Scientist: The target is a bacterial lysozyme.

Target sequence: MAQMNIENLTSELIVDEALKLKPYHCTAGKLTIGIGRNLEDVGISTDEARYLLKNDIDRVCAQLDAALPWWRTMSERRQRVLANMCFNMGIGNSTRGLLSFRNTLASMQRGDYRAAARGMRDSSWAKQVGARAERLAKMMEEG

Starting minibinder: MNAQLERILSRMSPEQQRAFLRSARAIIPVIERQGPEGRRRMLRNHFGADPNDPSFLESLKAAAA

Here is the predicted structure of the unmutated complex.
Amino acid sequence: MAQMNIENLTSELIVDEALKLKPYHCTAGKLTIGIGRNLEDVGISTDEARYLLKNDIDRVCAQLDAALPWWRTMSERRQRVLANMCFNMGIGNSTRGLLSFRNTLASMQRGDYRAAARGMRDSSWAKQVGARAERLAKMMEEG
Amino acid sequence: MNAQLERILSRMSPEQQRAFLRSARAIIPVIERQGPEGRRRMLRNHFGADPNDPSFLESLKAAAA
């Protein structure tokens, strides 16, 4: 007795559902993404969430490598601080996101981690995220 | 190779070592532009290196080249 061929079904569904990398509403009005994934009724699994997070961390690290090429000379704890901030606010530019922390980033580059932590605590971002910013500033200071 | 640099690298996989050395290449010009106090601070605080070790920075430059 033959079993259903998963590879054939996969190919057929990719054609029938199409690949959509941004959310859209299907004909039934449900928020949908990817190859027919109903986000409202199905959502995502824990394993899928972890896979997305891994990819997002890789993207963040690539952004940091490009914009702050020195960042891996810091301790691994301090590297996690930068990655967390970039994940939270985006890499940005001179006026928004992580790259707008011009003086704070310069302090990190020079190894002045107490000054960097002060810059983090004094930011509008710190007011917005509260305890998260204090924890990260403490990690930056302590290394 | 300088002993302090060997200790730093020994904690890393080969892939991590390559990424670290690329970052070192980027920071070395910054270190070299510092006055004596800034250089000592950066060597101590970035690398945990004895800032008076005359061979650490030269070994780092050679490894990052």

Every structure and outcome here comes from a prediction model, not from a laboratory measurement.

The first trial pairs binder substitutions p.Ile27Val and p.His46Phe. Ile27, in helix 2, rests against target Trp70, Thr73 and Gln109. His46, in helix 3, hydrogen-bonds to target Thr73, Tyr113 and the backbone of Met108 and Gln109. What happens?

Colleague: The variant is far less likely to bind, by the model, and has no reliable placement. Valine shortens a hydrophobic contact and phenylalanine removes hydrogen bonding, but this trial cannot separate them.

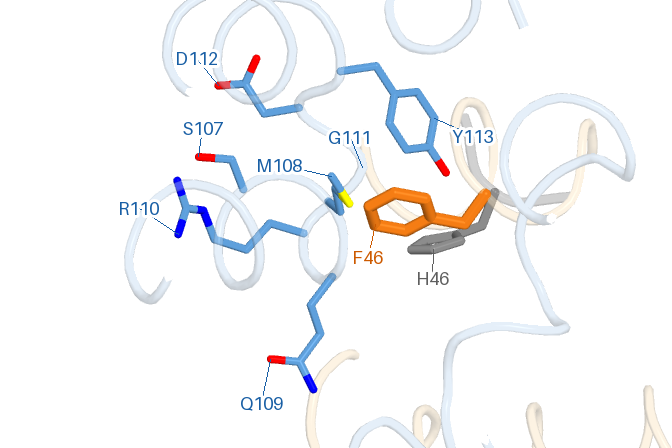
Binder p.His46Phe overlaid on the earlier pose near target Met108, Gln109 and Tyr113, with the old side chain gray, the new one orange and target residues blue. Here and below, any dashes link polar atoms that lie close in one sampled model; some don't hold up in repeat predictions, and the text doesn't count them.

Scientist: And p.His46Phe alone, replacing that same hydrogen-bonding ring?

Colleague: It is computed to be strongly unfavorable, again without a trustworthy pose. This polar site probably needs histidine's ring nitrogens, which phenylalanine lacks.

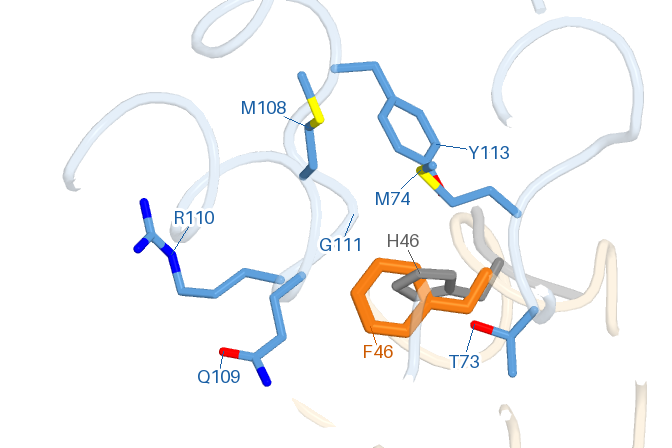
Binder p.His46Phe overlaid on the earlier pose near target Thr73, Met108, Gln109 and Tyr113.

Scientist: What about p.Ile27Asn, where isoleucine meets target Trp70, Thr73 and Gln109?

Colleague: The variant is predicted to bind more weakly, and its position is uncertain. A polar amide is probably a poor partner for the tryptophan ring.

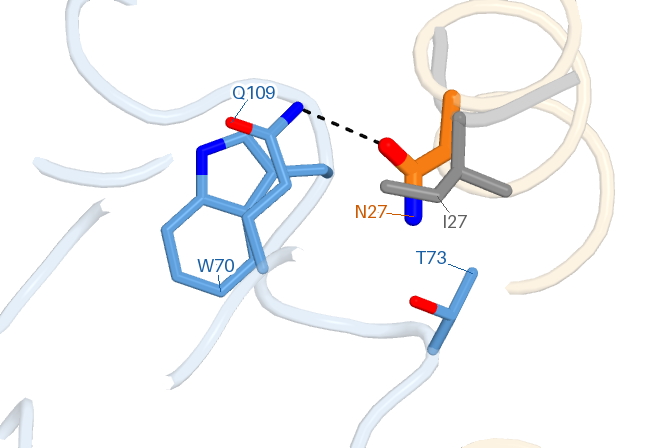
Binder p.Ile27Asn with target Trp70, Thr73 and Gln109.

Scientist: Binder Phe47, in helix 3, leans on target Thr73. How does p.Phe47Tyr fare?

Colleague: Binding is much less likely, by the model, with no dependable complex. The added hydroxyl may lack room or a hydrogen-bond partner.

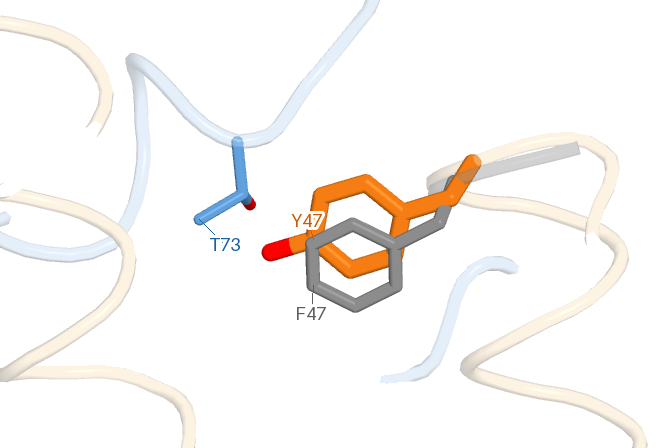
Binder p.Phe47Tyr with target Thr73.

Scientist: In the same helix, Met42 lies along target Arg110. What does p.Met42Ile do?

Colleague: It is computed to be highly unfavorable, leaving the binding mode unresolved. Short, branched isoleucine may be unable to follow the arginine as flexible methionine does.

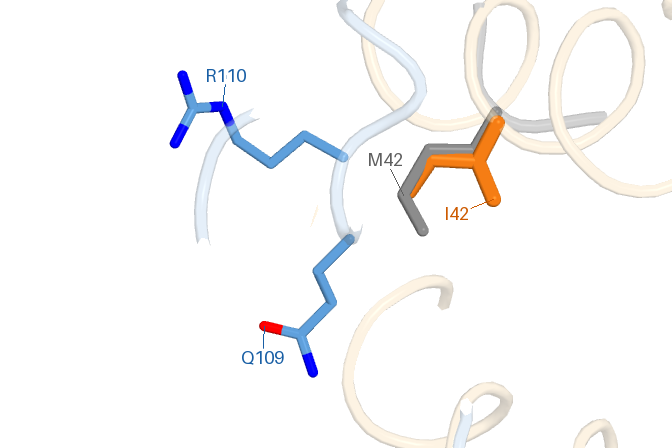
Binder p.Met42Ile overlaid on the earlier pose near target Gln109 and Arg110.

Scientist: Binder Ala26, in helix 2, sits against target Pro69 and Trp70. What about p.Ala26Leu?

Colleague: Predicted binding is far weaker, and no convincing pose emerges. The helix probably approaches those rings too closely to fit leucine.

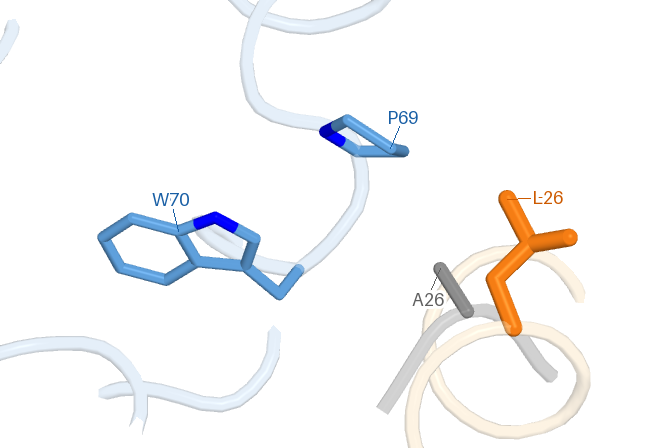
Binder p.Ala26Leu with target Pro69 and Trp70.

Scientist: Take p.Phe20Tyr with p.Ser23Asp, both in helix 2. Phe20 contacts target Thr73. Ser23 nestles against target Trp70 and Arg72 and hydrogen-bonds to the backbone of Pro69 and Arg72.

Colleague: Together they are computed to be very unfavorable, with no reliable docking. Aspartate would bring negative charge near backbone carbonyls, a plausible cause, though neither substitution is isolated.

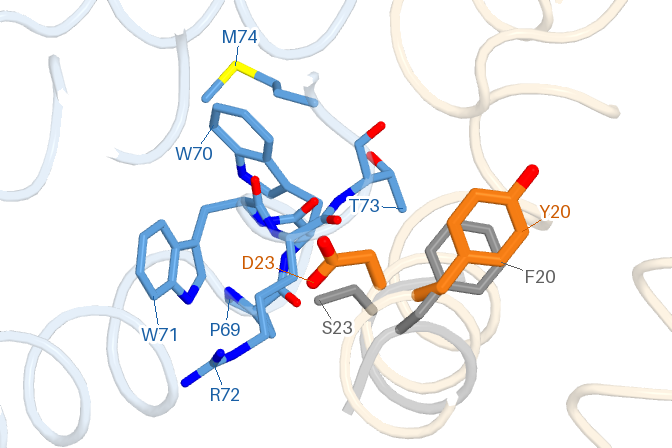
Binder p.Phe20Tyr and p.Ser23Asp overlaid on the earlier pose near target Pro69, Trp70, Arg72 and Thr73.

Scientist: Ala19, also in helix 2, touches target Arg72. What comes of p.Ala19Lys?

Colleague: This variant is predicted to bind more tightly and becomes the parent sequence. Lys19 lies against Arg72, bringing two positive charges close. Its longer hydrocarbon stem may add enough contact to outweigh the repulsion.

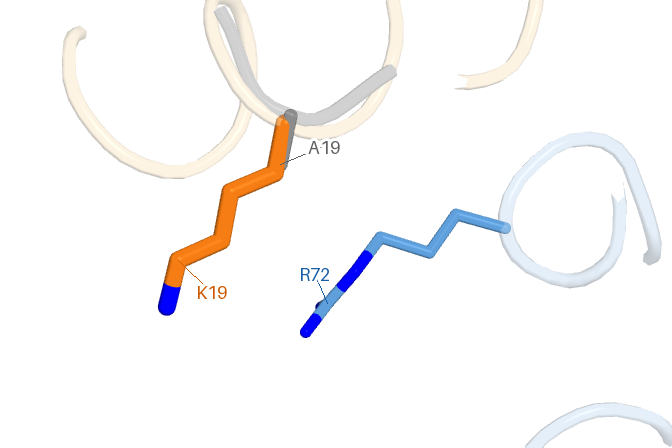
Binder p.Ala19Lys with target Arg72.

Scientist: And p.Ser23Glu, replacing the serine bonded to the target backbone at Pro69 and Arg72?

Colleague: The design is far less likely to bind, by the model, and cannot be placed with confidence. Like aspartate, glutamate is larger than serine and normally cannot donate a side-chain hydrogen bond, which probably matters more than a nearby arginine's attraction.

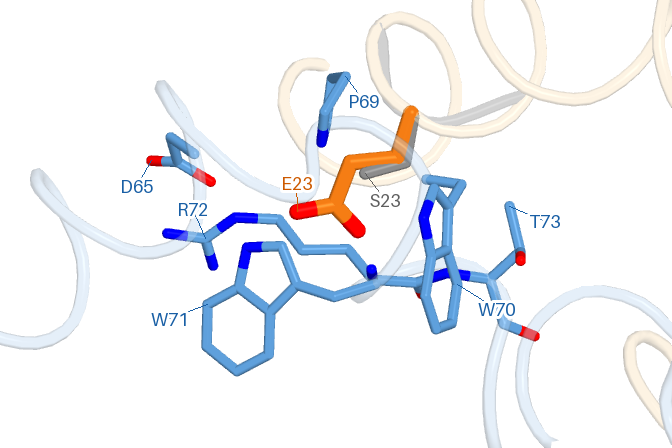
Binder p.Ser23Glu overlaid on the earlier pose near target Pro69, Trp70 and Arg72.

Scientist: Binder Ala3, in helix 1, has no consistent contact with the target. What does p.Ala3Pro do?

Colleague: It is computed to be favorable and joins Lys19 in the parent sequence. Pro3 makes no lasting contact either, while binder Phe20 loosens from target Thr73 and binder His46 loses a contact with target Met74. The contacts don't explain the gain, though proline can suit the start of a helix.

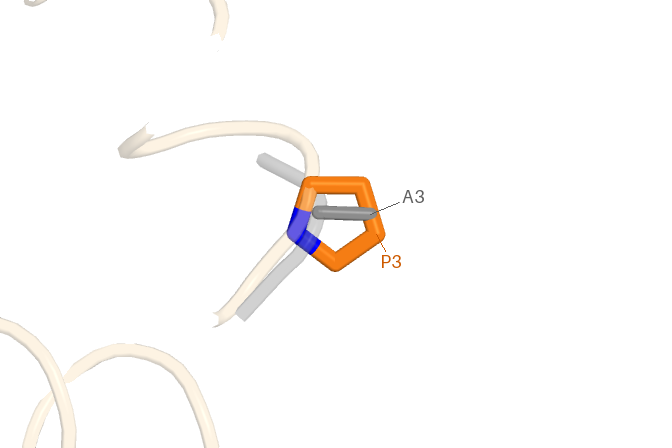
Binder p.Ala3Pro, with no target residue close enough to draw.

Scientist: What about p.Ala26Ile, at the alanine facing target Pro69 and Trp70?

Colleague: Much weaker binding is predicted, with no credible pose. As with leucine, a branched side chain probably crowds this close approach.

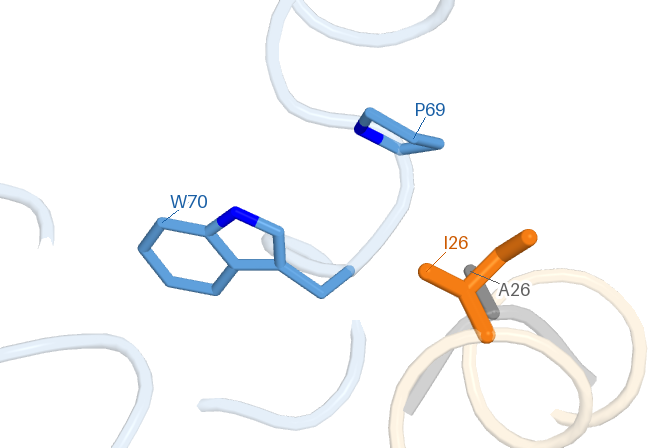
Binder p.Ala26Ile with target Pro69 and Trp70.

Scientist: Binder Phe20 now only grazes target Arg72 and Thr73. How does p.Phe20Pro fare?

Colleague: It makes binding less likely, by the model. Pro20 just brushes Arg72, and binder Ala26 loses contact with target Trp70. Proline within helix 2 may distort it and shift the neighboring contacts.

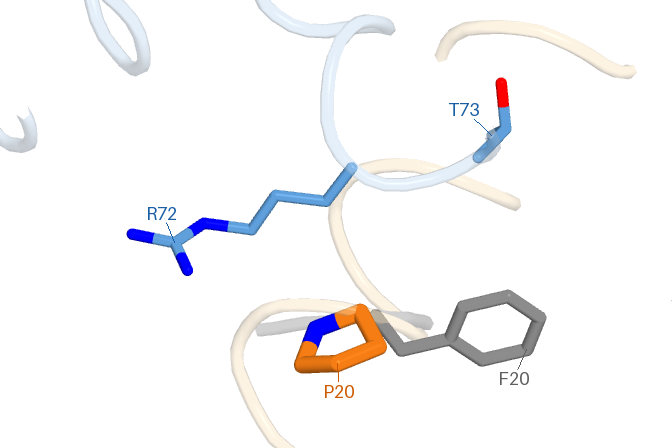
Binder p.Phe20Pro with target Arg72 and Thr73.

Scientist: Further along that helix, Val30 rests on target Gln109. What happens with p.Val30His?

Colleague: The substitution is computed to be strongly unfavorable, and the complex becomes uncertain. A larger, polar ring may not fit where compact valine does.

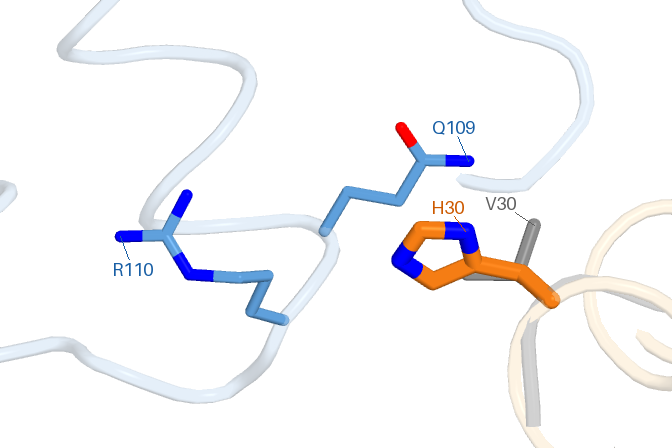
Binder p.Val30His with target Gln109 and Arg110.

Scientist: Consider p.Phe20Tyr with p.Ala24Val, both in helix 2. Phe20 skims target Arg72 and Thr73, and Ala24 skims Thr73.

Colleague: The variant is predicted to bind far more tightly, so both enter the parent sequence. Tyr20 settles against Arg72, while Val24 remains in only faint contact with Thr73. An aromatic ring suits arginine's flat, charged end, but neither substitution can take sole credit. The result also points to Asp23 as the likelier problem in the earlier tyrosine pairing.

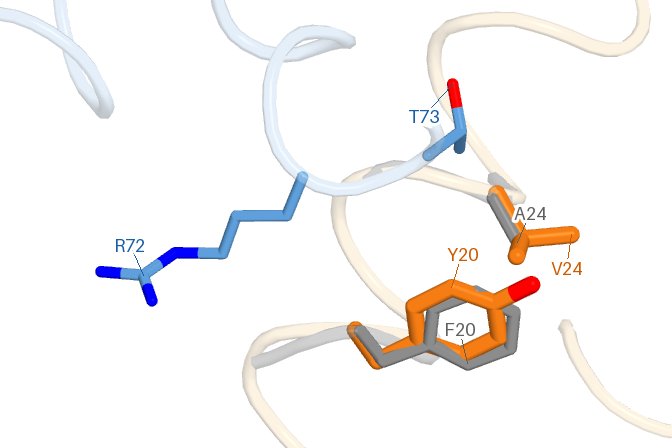
Binder p.Phe20Tyr and p.Ala24Val with target Arg72 and Thr73.

Scientist: Binder Arg41, in helix 3, touches target Gly111 and hydrogen-bonds to the backbone of target Arg110, close to its positive charge. What about p.Arg41Lys?

Colleague: The design is less likely to bind, by the model. Lys41 forms a salt bridge with target Asp112 but gives up arginine's contacts. The backbone hydrogen bond and the fit against Gly111 seem to be worth more.

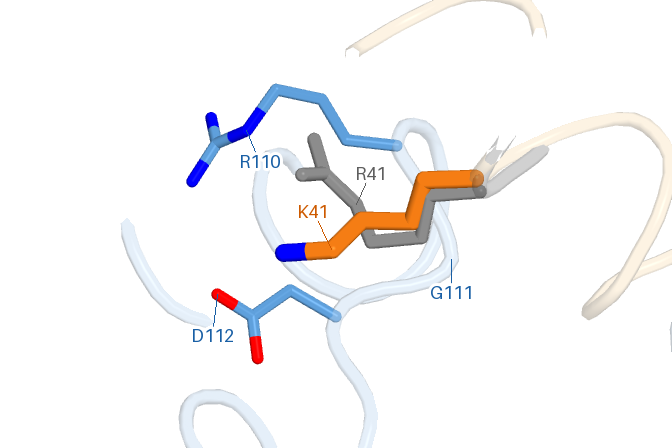
Binder p.Arg41Lys with target Arg110, Gly111 and Asp112.

Scientist: Binder Arg22, in helix 2, just reaches target Pro69. What does p.Arg22Met do?

Colleague: It is computed to be unfavorable. Met22 keeps a similarly marginal contact, so the contacts offer no explanation.

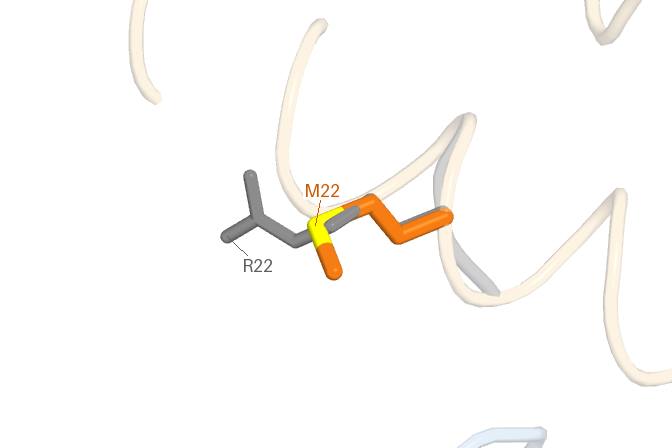
Binder p.Arg22Met, with no target residue close enough to draw.

Scientist: And p.Ser23Gly with p.His46Met? Ser23 bonds to the target backbone at Pro69 and Arg72, and His46 to target Thr73, Tyr113 and the backbone of Met108 and Gln109.

Colleague: Predicted binding is far weaker, without a dependable pose. Neither replacement can supply those side-chain hydrogen bonds, and glycine may also loosen the helix. Their separate effects are unknown.

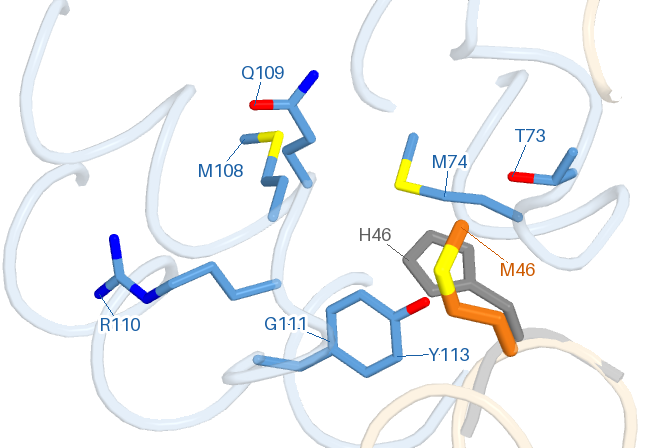
Binder p.His46Met overlaid on the earlier pose near target Thr73, Met108, Gln109 and Tyr113.

Scientist: What about p.Arg41Glu, reversing the charge of the arginine that contacts target Arg110 and Gly111?

Colleague: The variant is predicted to bind more weakly. Glu41 finds no stable partner, and binder Asn45 slips off target Tyr113. As with lysine, losing the backbone hydrogen bond probably matters, and an opposite charge near Arg110 does not make up for it.

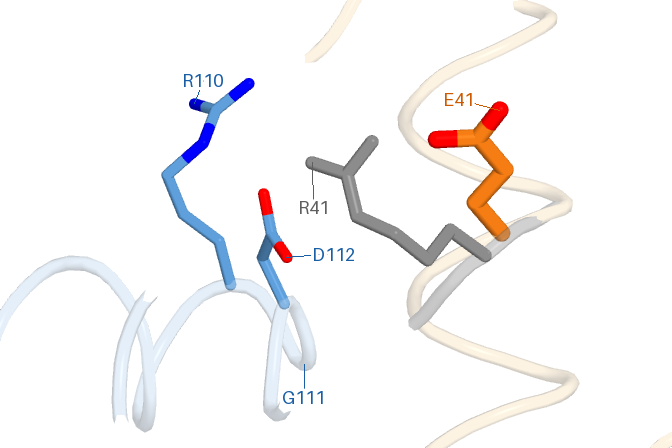
Binder p.Arg41Glu with target Arg110, Gly111 and Asp112.

Scientist: How does p.Arg22Met fare alongside p.Ala26Arg? Arg22 brushes target Pro69, and Ala26 sits against target Pro69 and Trp70.

Colleague: The pair is computed to be unfavorable. Met22 has no persistent contact, and Arg26 keeps Pro69 but loses Trp70. Flexible arginine may bend away where leucine and isoleucine cannot. Since p.Arg22Met is also unfavorable alone, arginine's share is unclear.

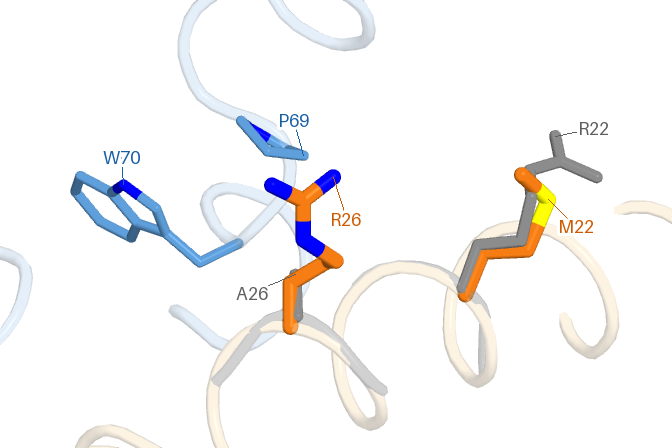
Binder p.Arg22Met and p.Ala26Arg with target Pro69 and Trp70.

Scientist: Which design comes out best overall?

Colleague: The one carrying p.Ala3Pro, p.Ala19Lys, p.Phe20Tyr and p.Ala24Val. It is predicted to bind far more tightly than the starting design, with a confidently modelled interface.

Final sequence: MNPQLERILSRMSPEQQRKYLRSVRAIIPVIERQGPEGRRRMLRNHFGADPNDPSFLESLKAAAA

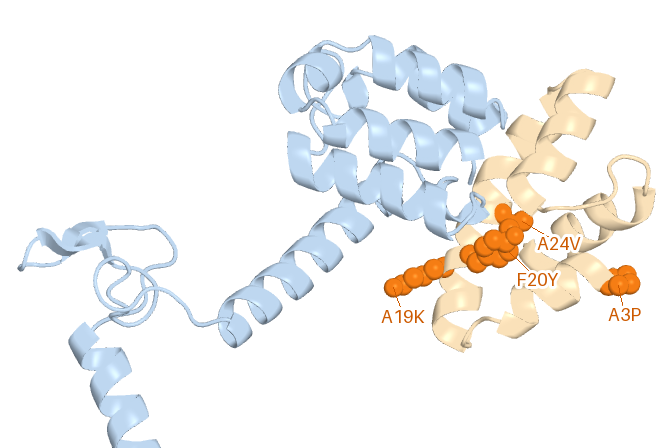
The whole final complex, with the target pale blue, the binder pale orange and side chains that differ from the start as orange spheres.

Scientist: What does this target want from a binder?

Colleague: On binder helix 2, the predictions favor Lys19 and Tyr20 against target Arg72, with tyrosine's gain seen only alongside Val24. They favor a small hydrogen-bond donor at 23 for the target backbone, alanine at 26 against target Pro69 and Trp70, hydrophobic Ile27 against target Trp70 and Thr73, and compact Val30 against target Gln109. Pro3 and Arg22 are preferred too, for reasons the contacts don't reveal.

On helix 3, they favor hydrogen-bonding His46 among target Thr73, Met108, Gln109 and Tyr113, with Phe47 beside Thr73. Binder Arg41 and flexible Met42 engage target Arg110, while binder Asn45, never varied, bonds to the backbone of target Gly111.

They disfavor acids at 23, branched bulk at 26, proline at 20, polar replacements at 27, 30 and 47, branching at 42, and nonpolar replacements for His46. Charge pairing alone is a poor guide here, as close fit and backbone hydrogen bonds appear to count for more.